A minibinder against the endonuclease RusA

The binder covers an exposed helix of the target, where hydrophobic side chains sit among charged ones, and reaches onto the loops beside it. The target is the alphaproteobacterial crossover junction endodeoxyribonuclease RusA, and the binder is a helical protein of 94 residues.

Target sequence: MVARMITVDLPFPPSVNNLFRNAQKGRVKTERYAEWANVAGWMLKSQKPGRVEGKFALALVVQRKDNRKRDIGNLLKAVEDLLVEHGVIQDDSLAERIHIAWGEAPEGCRVTVGAVS

Starting binder: QSQVLNEAKEKFKNKNISKGMVFGLLFMAAREFGLGGFLRKLFIQEDNEITNKELVEALKKMLKSISSKDDPQAKEFKKLFKEALKYYEELVKQ

Predicted starting complex, target first:
Amino acid sequence: MVARMITVDLPFPPSVNNLFRNAQKGRVKTERYAEWANVAGWMLKSQKPGRVEGKFALALVVQRKDNRKRDIGNLLKAVEDLLVEHGVIQDDSLAERIHIAWGEAPEGCRVTVGAVS
Amino acid sequence: QSQVLNEAKEKFKNKNISKGMVFGLLFMAAREFGLGGFLRKLFIQEDNEITNKELVEALKKMLKSISSKDDPQAKEFKKLFKEALKYYEELVKQ
Repeated sequence: MVARMITVDLPFPPSVNNLFRNAQKGRVKTERYAEWANVAGWMLKSQKPGRVEGKFALALVVQRKDNRKRDIGNLLKAVEDLLVEHGVIQDDSLAERIHIAWGEAPEGCRVTVGAVS
Repeated sequence: QSQVLNEAKEKFKNKNISKGMVFGLLFMAAREFGLGGFLRKLFIQEDNEITNKELVEALKKMLKSISSKDDPQAKEFKKLFKEALKYYEELVKQ
């Protein structure tokens, strides 16, 4: 289950600006984020990703889905949190390098995580 | 794939048929049967939740795409998708 490199395909992630909204009890997940996380979680499990222990490098390739201007940097948070939730990485703070780019990703985005040591 | 499929079967047995699980099964079937990118179009219109009606249409499209396949794994997916379709069609009527 421990691997030196993992690559998974996930749906196009929600922007960090759209993960939470204000509610009477404080901040809650948006319905879009909750649905994305549920779908992506099942997709992630089906790919049997294993885990990377310790410090890691992460590459995120996101498929453009329209002509809207988008801050690609805002597409990382949901993906990292999903990987932590499912034990693929231990914690976001262990990231040593992050590369994010527009490109080819058959299901929306493609995430590669590799051990740094 | 079989461990995730077994988890899904247990949730179907307990009537816990979530949209996320059904999409996960659709993704697995699309990979198994060479239907790459099947789910990507469903998330292109991402400003709203995927509706029960949209999930019903995705299930119908998948069942049509694999209808002629008779190997044991195809039969297993067809069984699960038919059950999910029945479940979500009833929810659409409400």

All structures and outcomes here come from computation, with nothing measured. Each candidate is compared with the parent sequence, the best design so far, and mutations always refer to the binder.

At the outset, the binder's first two helices gather around target W42, V39 and M43. Its third helix reaches target P11 and Q63, and the loop that follows runs past target R32 and E35.

If the binder is given R31Y, it is predicted to bind the target far worse. The arginine, on the second helix, only grazes target Q47, yet with tyrosine there the complex cannot be modelled reliably. So light a contact does not explain the loss.

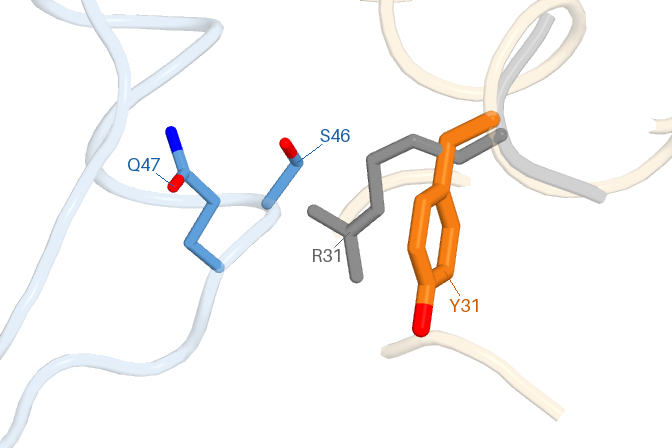
R31Y is overlaid on the parent's pose near target S46 and Q47, with the old side chain gray, the new one orange and target residues blue. The close-ups each come from a single predicted structure, whose polar contacts are dashed; a bond that most other predictions lack is treated as absent in the text.

Relative to the parent sequence, I44L greatly strengthens the predicted association. On the third helix, isoleucine merely brushes target K65, whereas leucine packs against target Q63, and neighboring binder F43 gains target M43 and E107. Moving the side chain's branch outward probably lets the helix seat better, despite lost polar bonds to target R32, R70 and E107. I44L is carried forward.

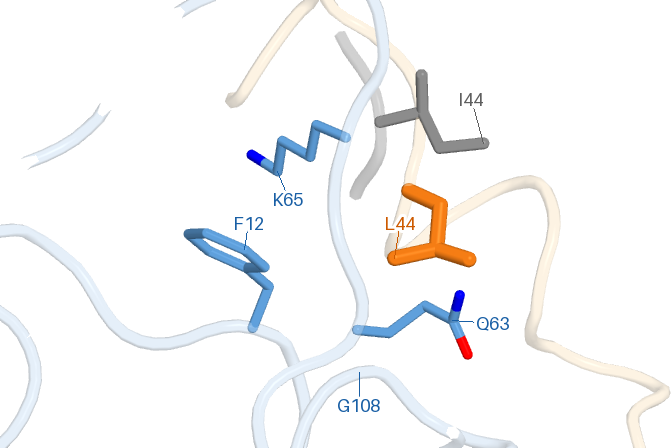
I44L is shown among target F12, Q63, K65 and G108.

With M21A in place, predicted binding falls steeply. This second-helix position touches target W42 as either residue, but a methyl group presumably covers much less of the indole ring than a long, flexible methionine does.

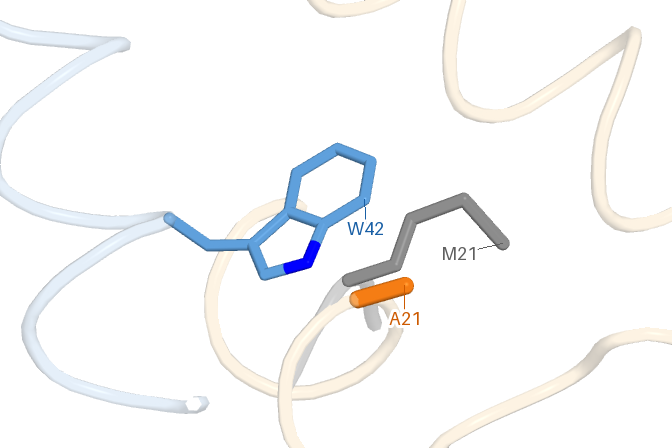
M21A is shown beside target W42.

Given N48E, the candidate is expected to fall short of the parent. The loop asparagine lies against target R32 and hydrogen-bonds to target K65, while glutamate finds no lasting partner, basic as those neighbors are. Binder F43 and L44 also lose packing, which suggests the disturbance spreads into the third helix.

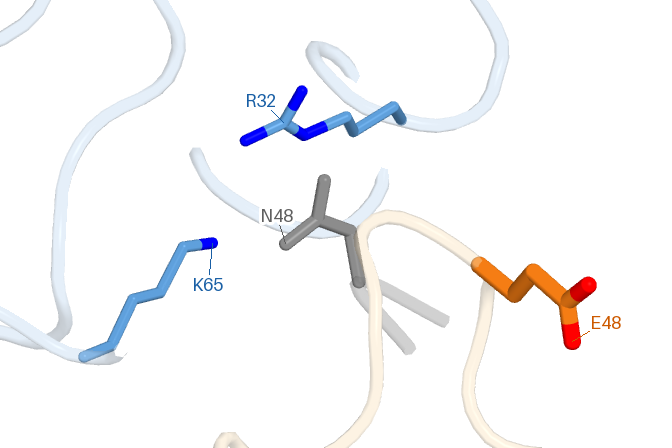
N48E is shown with target R32 and K65.

With M21A/F27Y/Q45N in place, the target is predicted to be engaged far worse than by the parent. Tyrosine on the second helix keeps the phenylalanine's contacts with target M43, Q47 and E107, while position 45 gives up a marginal one with target K65. Binder F43 and L44 again lose packing. M21A is costly by itself, so the other mutations cannot be judged here.

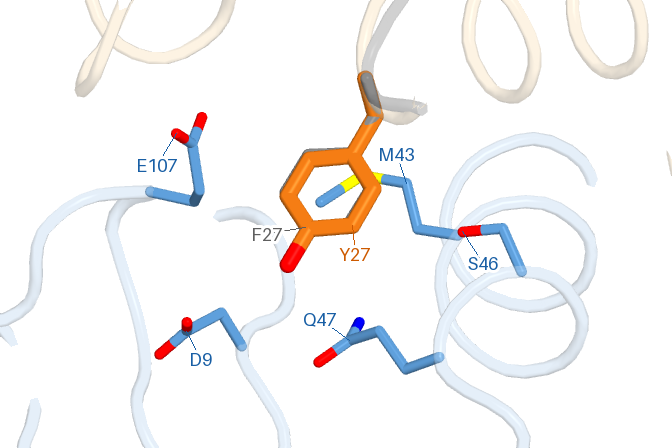
F27Y is shown with target D9, M43, S46, Q47 and E107.

A binder given M21A/G37D/F43L is expected to bind far worse, and it yields no trustworthy pose. The parent's F43 rests on target P11, V39, M43 and E107, while its loop residue G37 has no regular partner. With M21A present, the effects of the other two remain unresolved.

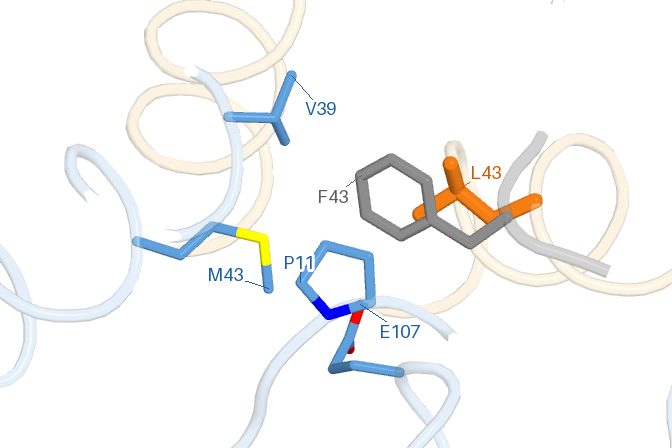
F43L is shown with target P11, V39, M43 and E107.

Compared with the parent, S2Q/G24M severely weakens the predicted association, leaving the binder's placement uncertain. S2 has no stable contact, but G24, on the second helix, just skims target W42 and M43. There may be no room for a methionine where the helices approach so closely, though the mutation is not tested alone.

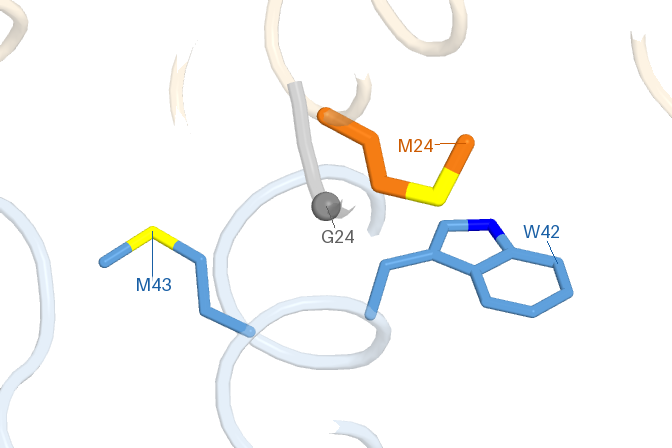
G24M is shown beside target W42 and M43.

With F27Y alone, computed binding drops sharply. The ring still meets target M43, Q47 and E107, but binder N48 loses its hold on target R32 and K65. Burying a hydroxyl may be costly here, although the ring's own contacts offer no clear explanation.

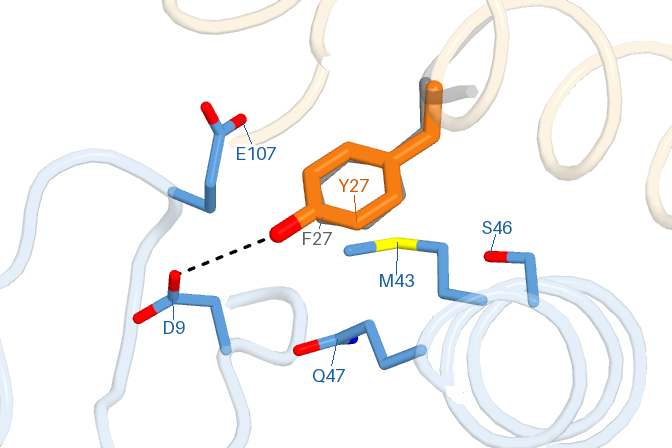
F27Y is shown against target M43, Q47 and E107, with D9 and S46 nearby.

Given F43L/E46V/K93A, the candidate is expected to surpass the parent. Loop residue E46 only hovers near target K65, D66, R68 and R70, whereas valine packs into the hydrophobic patch of target P11, W36 and V39. L43 gives up target V39, keeps the phenylalanine's other partners and forms a main-chain hydrogen bond with target F12. Binder L44 adds packing on target F12 and a backbone bond to target K65, and binder R31 pairs with target D9. Position 93 stays out of the interface. The gain plausibly comes from a snugger fit around target P11, but the credit belongs to the set, and all three are kept.

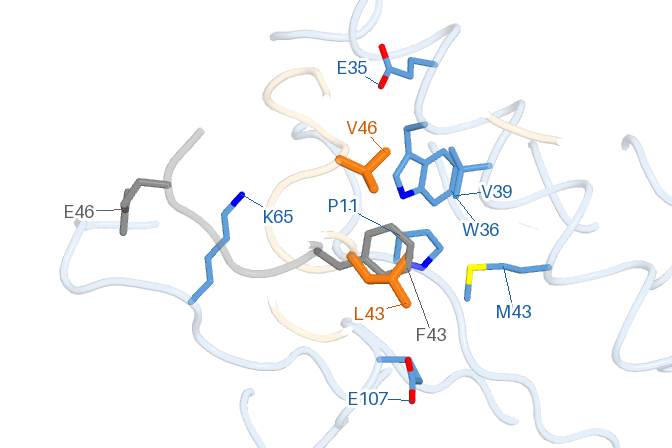
F43L/E46V is shown with target P11, E35, W36, V39, M43, K65 and E107.

With V4D/M28S/R31Q in place, the modelled engagement is far poorer than the parent's, and no reliable complex emerges. The mutations replace a valine packed on target W42 and K45, a methionine packed on target S46, and the arginine paired with target D9. Polar groups at the two packing positions are a plausible cause, but the effects cannot be separated.

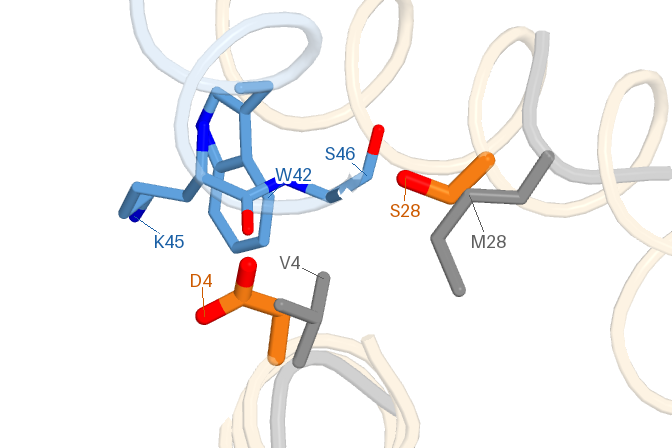
V4D/M28S is overlaid on the parent's pose near target W42, K45 and S46.

If the binder is given L26M/N48E, it is predicted to bind better. Position 26 makes no steady target contact before or after. Glutamate 48 trades the asparagine's hydrogen bond to target R32 for salt bridges with target K65, R68 and R70, though it also sits near acidic target D66. Binder K19 pairs with target E35 as well. Since N48E alone lowered predicted binding earlier, its setting seems to matter: the changes at 43 and 46 may have repositioned the loop, or L26M may help indirectly. Both mutations join the parent sequence.

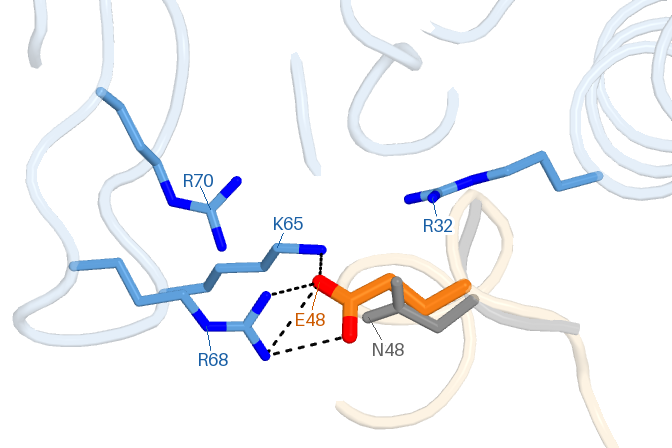
N48E is shown with target R32, K65, R68 and R70.

Relative to this parent, F27Y/L91K greatly weakens the predicted association. The tyrosine keeps the ring's packing and now hydrogen-bonds to target E107, while position 91 remains off the interface. However, binder K19 loses target E35 and binder R40 loses its hydrogen bond to target Q63. The outcome matches that of F27Y alone, though L91K may contribute.

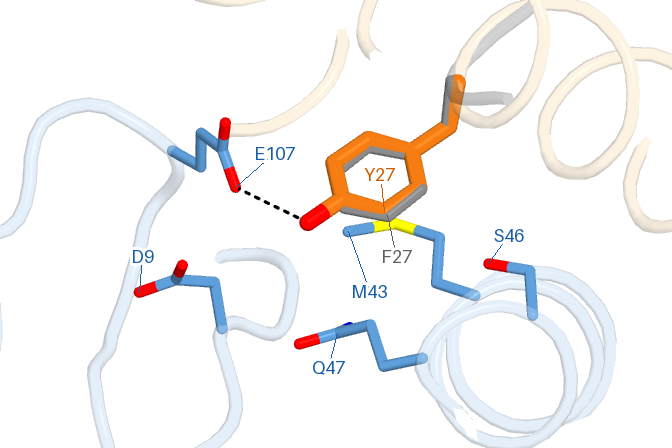
F27Y is shown with target E107 and the surrounding D9, M43, S46 and Q47.

With R31K in place, predicted binding stays about level. The arginine in this parent only brushes target Q47, and lysine forms a salt bridge with target D9. A flexible positive side chain apparently serves in either form, and the parent is retained.

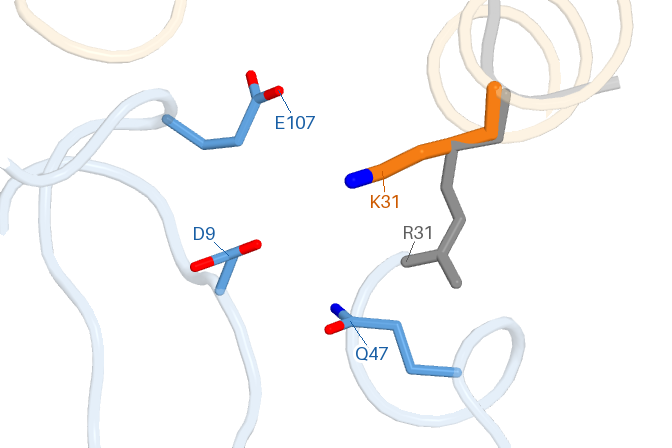
R31K is shown with target D9, Q47 and E107.

Given A8F/M21A, the candidate is expected to fall far short of the parent. Both positions still touch target W42, but binder K19 and I50 lose their bonds to target E35. A larger ring on the first helix apparently cannot replace the methionine on the second.

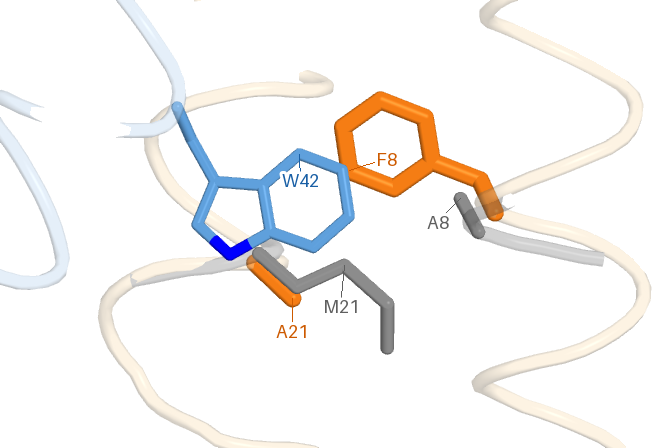
A8F/M21A is shown around target W42.

With M21A/R31K/F81L in place, the target is predicted to be held far less well, with no dependable pose. R31K is neutral alone, so suspicion falls on M21A, possibly compounded by F81L, which lies off the interface on the fifth helix and could affect the fold.

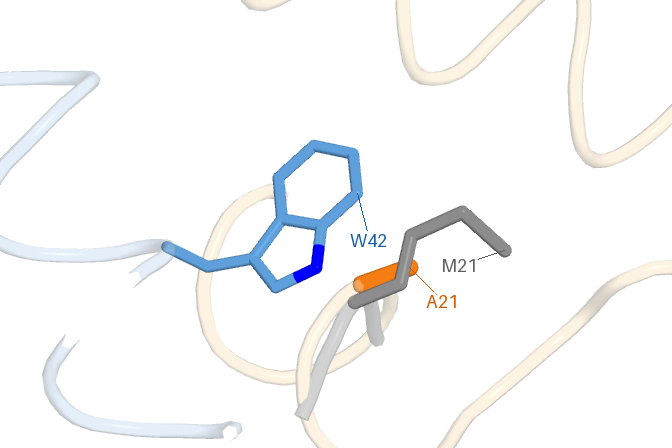
M21A is shown next to target W42.

If the binder is given A8F/M21A/G36M, it is expected to bind far worse. Positions 8 and 21 remain on target W42, and the new loop methionine reaches target E107, which the glycine did not. Meanwhile binder F27 loses target E107, and binder K19 and R40 lose their bonds to target E35 and Q63. The added contact does not rescue A8F/M21A.

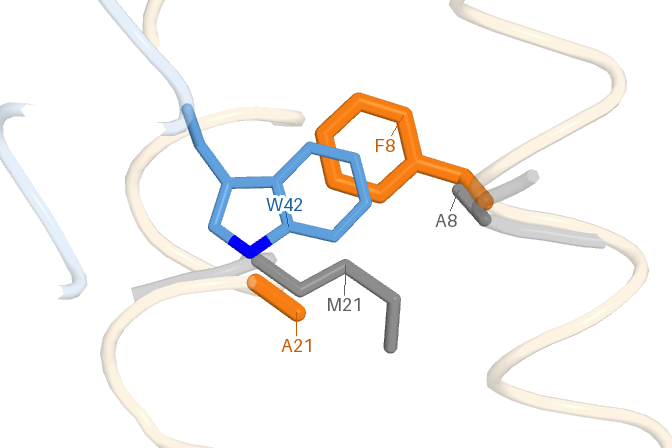
A8F/M21A is shown flanking target W42.

The best design is therefore the one carrying L26M/F43L/I44L/E46V/N48E/K93A. It is predicted to bind far better than the starting binder, with a confidently modelled interface.

Final binder: QSQVLNEAKEKFKNKNISKGMVFGLMFMAAREFGLGGFLRKLLLQVDEEITNKELVEALKKMLKSISSKDDPQAKEFKKLFKEALKYYEELVAQ

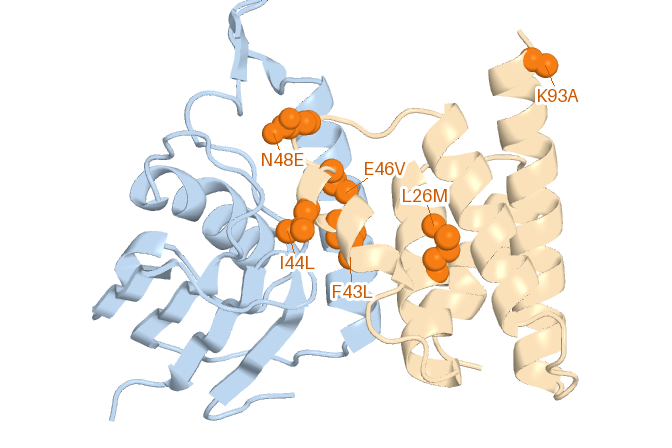
The final complex shows the target in pale blue, the binder in pale orange and side chains that differ from the start as orange spheres.

The predictions favor a binder that covers target W42 closely, using V4, A8, M21 and the side chains of E7 and K11, with F23, F27 and M28 continuing along the target helix. They favor leucine at binder 44 against target F12, Q63 and K65, and, as introduced together, leucine at 43 and valine at 46 around target P11. Charge complements this packing: binder E7 meets target K45, binder K19 meets target E35, and glutamate at 48 suits target K65, R68 and R70, though only in the later background. At binder 31, arginine and lysine serve about equally.

The predictions consistently disfavor alanine at binder 21 and tyrosine at 27, and tyrosine at 31 fares badly in its single test. Bulk at 24 and polar residues at 4 and 28 are also suspect, although they were tried only in combination.